The target is nucleoside triphosphate pyrophosphohydrolase.

Target sequence: MTTEHKLMCSKILQHYGKGPQLHKLVEECCELGQAAMKFDYKQTSTNAENLFEELADVKIMIEQISSAIDGLSHEHINEIIDYKLKRQLERIKNERNII

Starting minibinder: MSEKEREKKVRKALAEAMKKLADEILRLVKEGKTDAKTALLVYLKSSKEYYAKGHKALYGKPPPPSELKKDPKFPPEYQKEIKKFKERLKKIQ

Structure prediction before any mutation:
């Protein structure tokens, strides 16, 4: 997200408010799920473009909702990401040890 | 390097980042791509992000959420940049 994108996200969030934008996040997540399944079933250029559009929609909503959570920062999210990724890599290592 | 010197170096680097962000946001306000209210909200939110990044760099973890919900007691270097931004923004209006 560029600075200009963050400014646009803030303006949109100010207009609608946290409640409606949280509902919009849920809606966009459902649409992303649908687009992901269509692309997996038939990997046309149209289905790839639609998948990228829904990925962009979810990214926009993540920026708005994460900026709306008082007291939490991207560094707090990054701590969670680091933990989850390390845990997943450990799981993969253990799966390779079961032959 | 002493703990005090490391703290000063980290805070100075993040204050410089806040200055660069201020320049960018104020340019976008002057170009009519955003308004002063939105510019202030995003700058203050980003200042909290830089503070959290500096806290992680110095102490290994971001600050507790309660420290970021209110007007946090920012280091003097950050307070200077926030004050400068608010004054520059007021002059554009």
């Amino acid at each position: 997200m560029t600075t200009e994108h963050k400014l646009m996200c803030s303006k949109i969030l100010q207009h609608y408010g946290k409640g409606p934008q949280l509902h919009k996040l849920v809606e966009e997540c459902c649409e992303l799920g649908q687009a992901a399944m269509k692309f997996d079933y038939k990997q046309t250029s149209t289905n790839a473009e639609n998948l990228f559009e829904e990925l962009a929609d979810v990214k926009i909503m993540i920026e708005q909702i994460s900026s709306a959570i008082d007291g939490l920062s991207h560094e707090h999210i990054n701590e969670i990401i680091d933990y989850k990724l390390k845990r997943q890599l450990e799981r993969i290592k253990n799966e390779r040890n079961i032959i | 390097m002493s703990e005090k010197e490391r703290e000063k170096k980290v805070r100075k680097a993040l204050a410089e980042a806040m200055k660069k962000l201020a320049d960018e946001i104020l340019r976008l306000v002057k170009e009519g791509k955003t308004d002063a209210k939105t510019a202030l909200l995003v700058y203050l939110k980003s200042s909290k992000e830089y503070y959290a990044k500096g806290h992680k760099a110095l102490y290994g973890k971001p600050p507790p959420p309660s420290e970021l919900k209110k007007d946090p007691k920012f280091p003097p270097e950050y307070q200077k940049e926030i004050k400068k931004f608010k004054e520059r923004l007021k002059k554009i209006q």

All structures and binding effects described here are computed; none are measured.

Mutant 1 introduces Lys48Arg, Glu49Lys, Lys56Leu and Lys69Ile into the starting binder. Glu49 hydrogen-bonds to target His74, Lys56 pairs with target Glu79, and Lys48 and Lys69 lie by target Asp70. Predicted affinity is greatly reduced. No reliable complex emerges, perhaps because both the hydrogen bonds and the salt bridge are sacrificed.

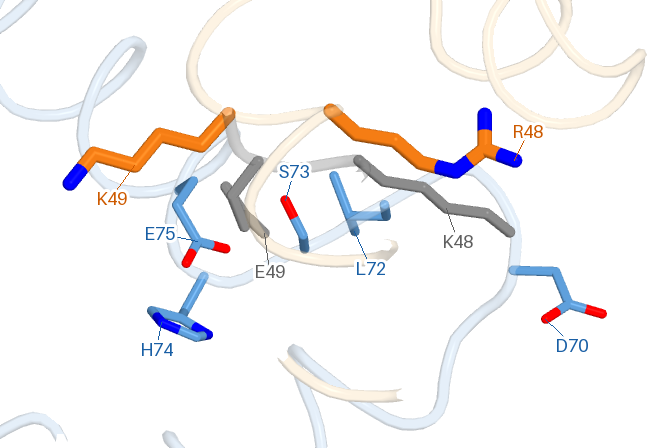
Glu49Lys and Lys48Arg near target Asp70 and His74, with old side chains gray, new ones orange and target residues blue. Throughout, dashed lines are the polar contacts of just the one model drawn; some don't hold up in repeat predictions, and the text doesn't count them.

Mutant 2 carries Lys45Glu and Glu49Ala. Both sit in helix 2, where Lys45 touches target Ser67 and hydrogen-bonds to the target's Leu72 backbone, while Glu49 holds target His74. Modelled binding worsens. Both replacements only graze the target, so lost hydrogen bonds are a likely cause.

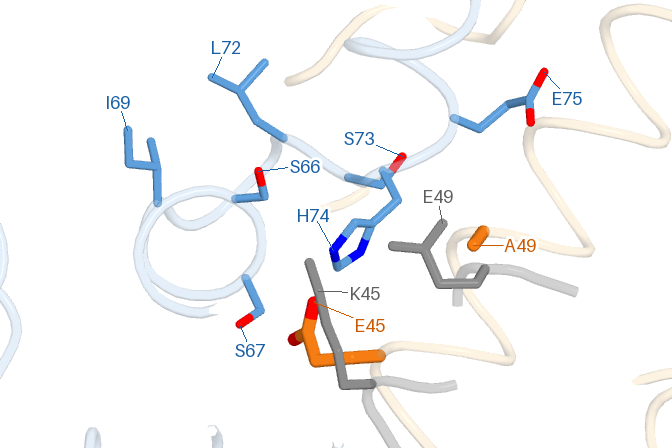
Lys45Glu and Glu49Ala near target Ser67, Leu72 and His74.

Mutant 3 combines Lys45Gln, Glu49Asp and Lys56Arg, at positions facing target Ser67, His74 and Glu79, with Pro65Met, in a loop against target Gly71 and Leu72. Engagement will likely be enhanced, and this becomes the current lead. Gln45 makes little contact, but Asp49 keeps the His74 hydrogen bonds and Met65 the loop packing. Arg56 forms salt bridges with target Glu75 and Asp82, and binder Lys48 gains one with target Asp70. Arginine's broad charged group plausibly suits this acidic patch, though its contribution is not isolated.

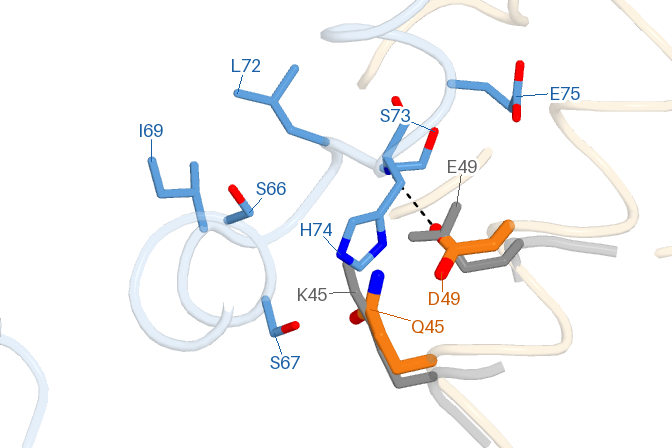
Glu49Asp and Lys45Gln near target Ser67, Ser73 and His74.

Mutant 4 adds Lys33Asn and Asp49Phe to the current lead, in which Lys33 pairs with target Glu4 and Asp49 bonds to target His74. The complex is expected to be much less stable. Its arrangement is uncertain, but asparagine lacks the charge, and phenylalanine the acceptor oxygens, that those contacts need.

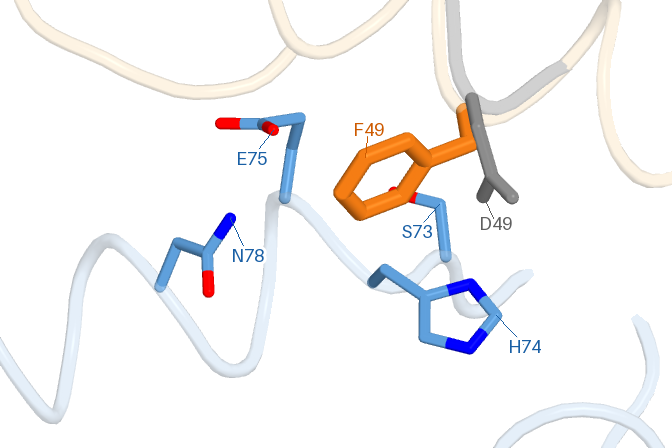
Asp49Phe, overlaid on the earlier design's pose, near target Ser73 and His74.

Mutant 5 has Leu21Asp and Met65Gln. Leu21, in helix 1, brushes target Thr3, and Met65 rests on target Gly71 and Leu72. Computed affinity is reduced. Asp21 finds no steady partner, Gln65 keeps the same neighbours, and binder Lys48 loses its salt bridge. Polar groups may fit these formerly hydrophobic positions poorly.

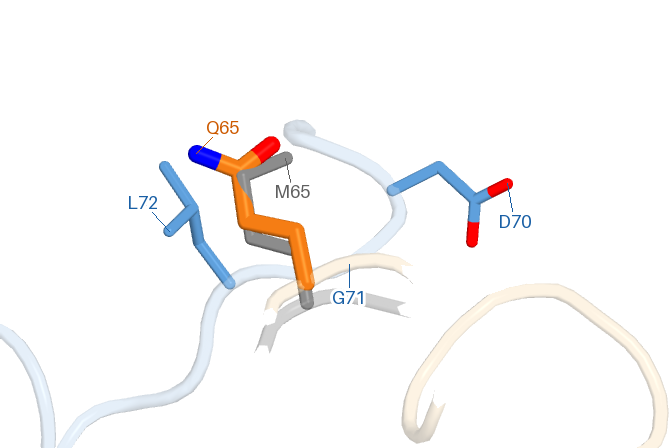
Met65Gln near target Gly71 and Leu72.

Mutant 6 pairs Ala39Asp with Arg56Leu. Ala39 lies at the edge of target Leu7, and Arg56 bridges target Glu75 and Asp82. Predicted binding worsens sharply, with no dependable placement of the binder. Leucine cannot form salt bridges, and aspartate may be unwelcome beside a hydrophobic residue.

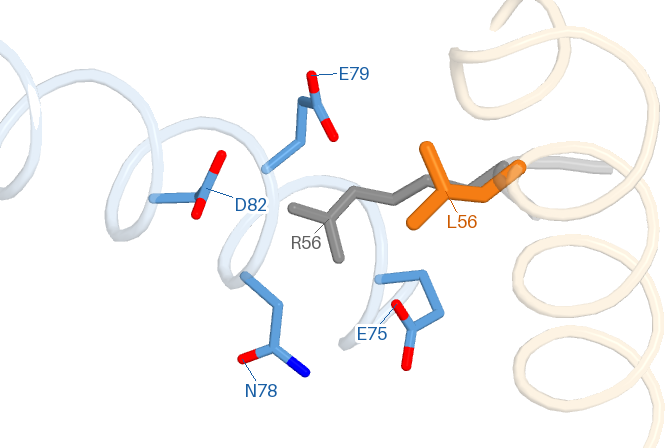
Arg56Leu near target Glu75, Glu79 and Asp82.

Mutant 7 brings Leu41Ile, in helix 2 against target Gln14, and Lys69Ala, in the loop against target Asp70. Engagement is predicted to be enhanced, making this the current lead. Both residues keep their partners. Binder Gln45 gains a hydrogen bond to the target's Ser67 backbone and binder Met65 reaches target His76, while the Lys48 salt bridge lapses. The benefit may come from a subtle reseating of the binder.

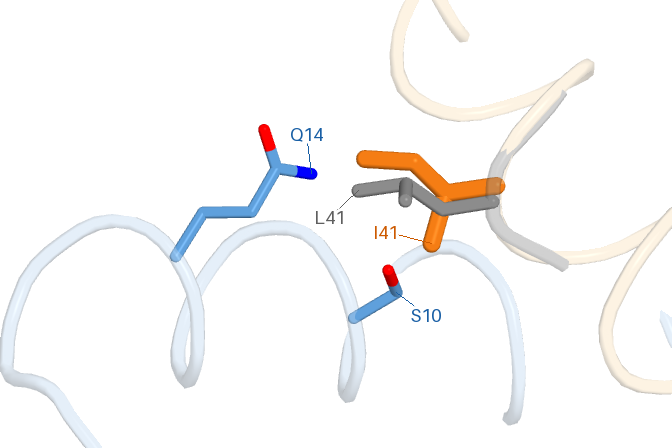
Leu41Ile near target Ser10 and Gln14.

Mutant 8 makes Asp49Glu, Arg56Lys, Pro62Leu and Gln79Glu. Asp49 holds target His74, Arg56 bridges target Glu75 and Asp82, and Pro62 packs against target Glu75, His76 and Glu79; binder Gln79 has no regular contact. The modelled complex is far less stable. Leu62 retains the packing and binder Glu79 stays unengaged, but Glu49 loses the bond to the His74 side chain, and Lys56 pairs only with target Glu79. Keeping the charges seems insufficient when side-chain geometry changes.

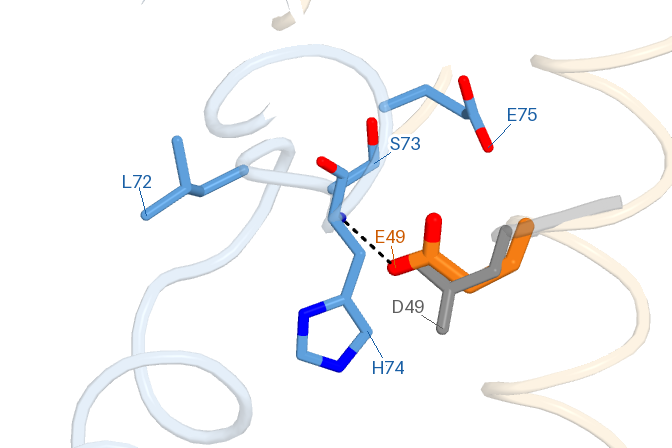
Asp49Glu near target Ser73 and His74.

Mutant 9 carries Thr38Glu and Ala69Tyr. Thr38 touches target Leu7 and hydrogen-bonds to target Gln14, while Ala69 meets target Asp70. Predicted affinity falls steeply. No trustworthy complex forms, possibly because both larger side chains crowd close contacts.

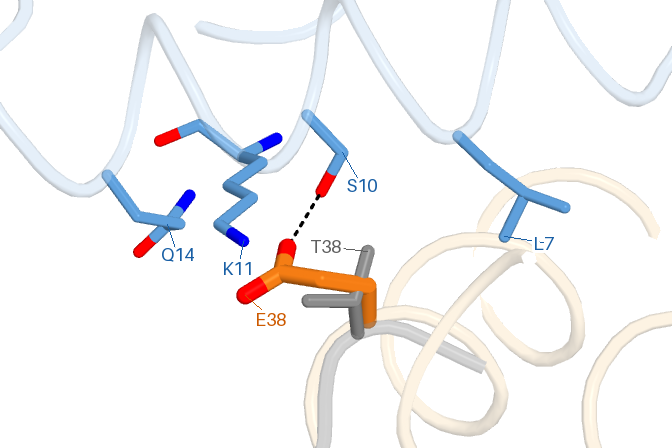
Thr38Glu near target Leu7 and Gln14.

Mutant 10 combines Leu21Tyr, Lys53Leu, Arg56His and Leu68Gln. Leu21 touches target Thr3, Lys53 and Arg56 engage the acidic patch around target Glu75, and Leu68 covers target Gly71. Computed binding worsens greatly. Tyr21 and Gln68 keep their contacts, but Leu53 hardly reaches Glu75, and His56 offers it a hydrogen bond in place of the salt bridges. Lost positive charge is a likely contributor.

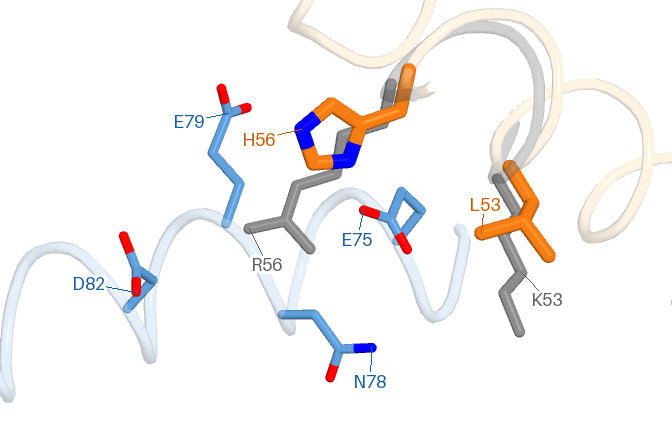
Arg56His and Lys53Leu near target Glu75, Glu79 and Asp82.

Mutant 11 introduces Ile25Trp, Asp49Glu, Lys53Pro and Pro62Ala. Ile25 contacts target Thr3, Asp49 binds target His74, and Lys53 and Pro62 both touch target Glu75. Engagement will likely be severely impaired. The binder finds no convincing position; proline may distort helix 2, though any of the mutations could contribute.

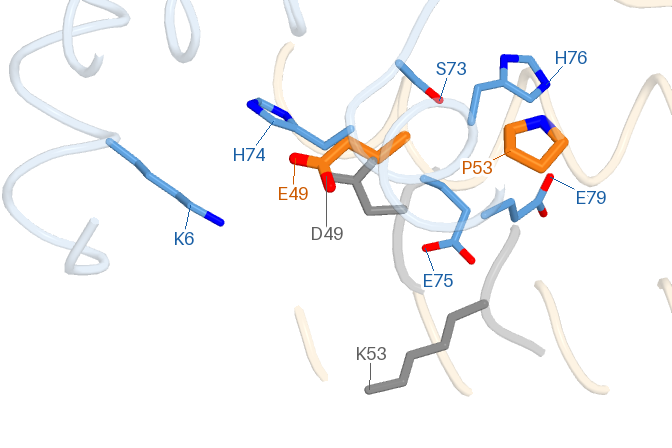
Asp49Glu and Lys53Pro near target His74 and Glu75.

Mutant 12 has Thr34Ser, in a loop on target Leu7, and Ala52Gln, in helix 2 on target Glu75. The complex is predicted to be less stable. Ser34 still touches Leu7, and Gln52 adds hydrogen bonds to target Ser73 and Glu79. However, binder Arg56 loses target Asp82, and binder Leu21 and Val42 lose packing, which may outweigh the new bonds.

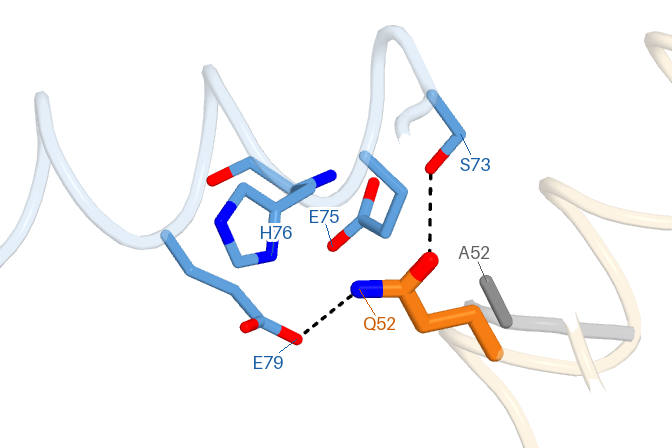
Ala52Gln near target Ser73, Glu75 and Glu79.

Mutant 13 pairs Ala39Arg with Pro63Asn. Ala39 borders target Leu7, and the Pro63 backbone hydrogen-bonds to target His76. Expected affinity is greatly reduced, and no credible complex results. Like aspartate, arginine may be too large or polar for position 39, and losing proline may loosen the loop.

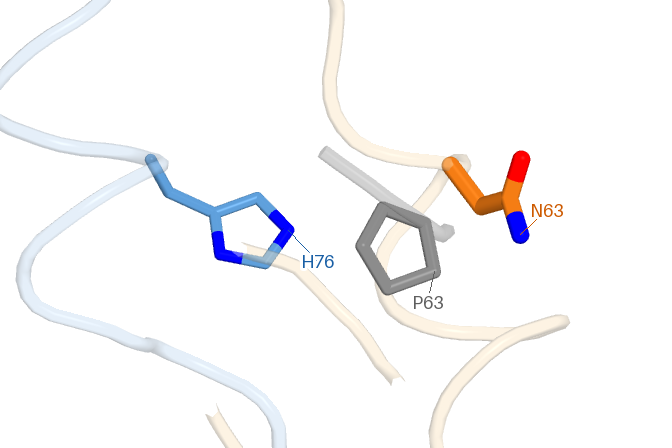
Pro63Asn, overlaid on the earlier design's pose, near target His76.

Mutant 14 makes Ser46Gly and Pro62Thr. Ser46, in helix 2, has no lasting target contact, while Pro62 lies against target Glu75, His76 and Glu79. Predicted binding improves, giving a new current lead. Gly46 remains unengaged. Thr62 keeps the packing and hydrogen-bonds to target Glu79 through both backbone and side chain, and binder Arg56 adds a salt bridge to the same glutamate. Threonine supplies a backbone NH and a hydroxyl that proline lacks, plausibly explaining the gain.

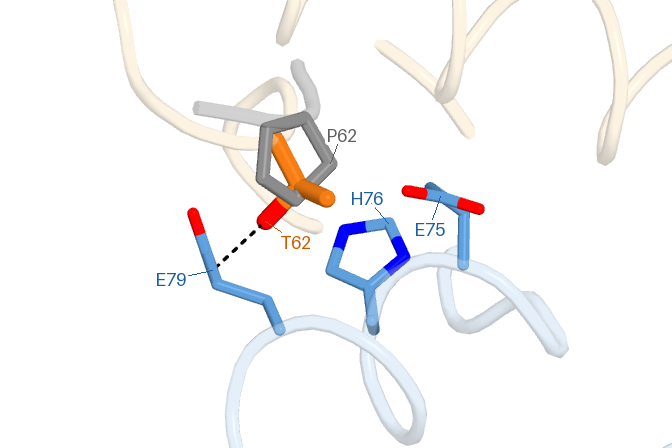
Pro62Thr near target Glu75, His76 and Glu79.

Mutant 15 combines Arg11Tyr, Leu28Phe, Lys70Gly and Tyr78Ile. Of the original residues, only Leu28 steadily touches the target, packing from helix 1 against Glu4 and Leu7. Modelled engagement is enhanced, and this becomes the current lead. Phe28 covers the same residues, the binder's Gly70 backbone hydrogen-bonds to target Asp70, and binder Lys48 regains its salt bridge there. Tyr11 and Ile78 stay off the interface. Broader aromatic packing or a more adaptable loop could be responsible.

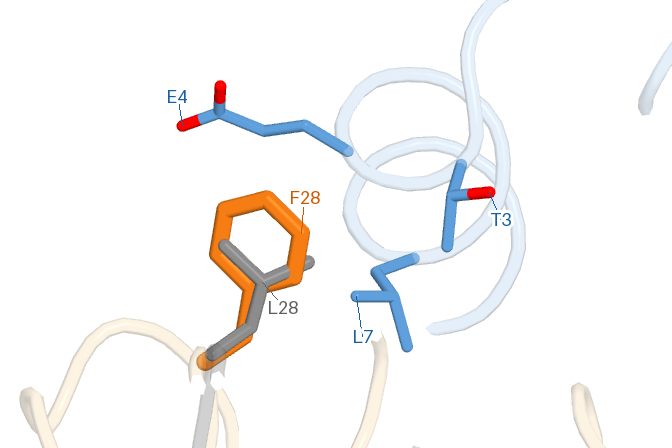
Leu28Phe near target Thr3, Glu4 and Leu7.

Mutant 16 carries Phe28Lys, Ile41Pro, Ala52Met and Leu68Tyr. The original residues pack against target Glu4 and Leu7, Gln14, Glu75 and Gly71, respectively. The complex is expected to be far less stable, and its geometry is unresolved. Proline may disrupt helix 2, lysine replaces a hydrophobic contact with a charge, and the other two add bulk.

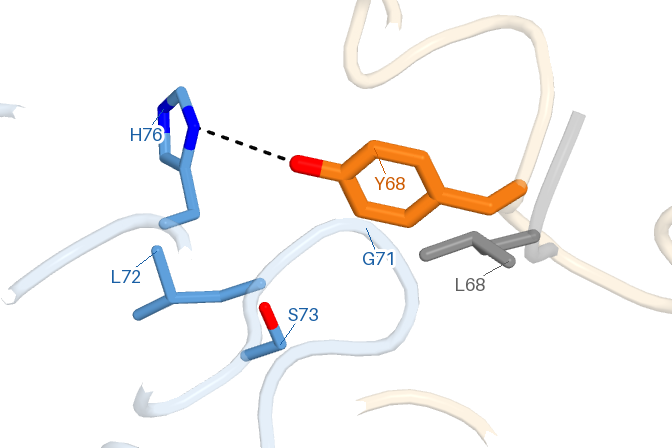
Leu68Tyr near target Gly71, Leu72 and His76.

The best design is mutant 15, which accumulates the mutations of mutants 3, 7, 14 and 15. It is predicted to bind far better than the start, with a confidently modelled interface.

Final sequence: MSEKEREKKVYKALAEAMKKLADEILRFVKEGKTDAKTALIVYLQGSKDYYAKGHRALYGKTPPMSELAGDPKFPPEIQKEIKKFKERLKKIQ

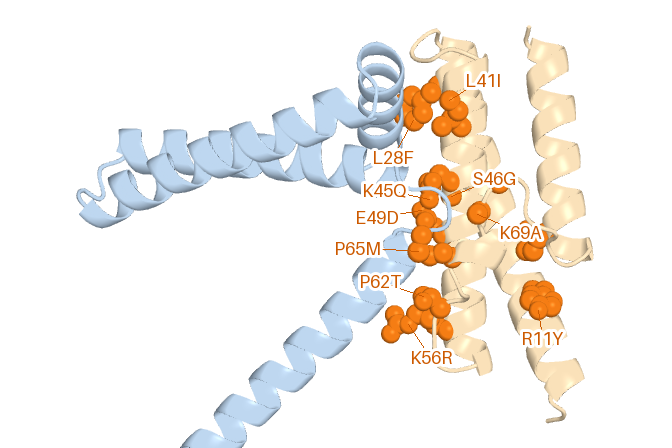
The final complex, with the target pale blue, the binder pale orange and side chains that differ from the start as orange spheres.

The predictions favor a binder that engages three regions, although mutations always came in groups, so individual preferences are inferences. At the target's acidic Glu75, Glu79 and Asp82, they favor arginine at binder position 56 and a hydrogen-bond donor such as threonine at 62, supported by Lys53 and a small Ala52. Nearby, target His74 suits the short carboxylate of binder Asp49, and target His76 meets the backbone of binder Pro63.

On the target's N-terminal helix, they favor hydrophobic packing around Leu7 from binder Phe28 and Val42. Polar contacts flank it, from binder Glu24, Asp35 and Thr38 to target Thr3, Lys11 and Gln14, respectively, with binder Ile41 also against Gln14. At the target's Asp70 to Leu72 loop, they favor hydrophobic Met65 and Leu68, small residues at 69 and 70, and a positive Lys48 on the binder.

The predictions disfavor removing the binder's acid at 49 or arginine at 56, placing charged residues at 38 or 39, putting bulky hydrophobic groups at 69, and inserting proline into helix 2. Extra hydrogen bonds appear to be a poor trade when they cost established salt bridges and packing.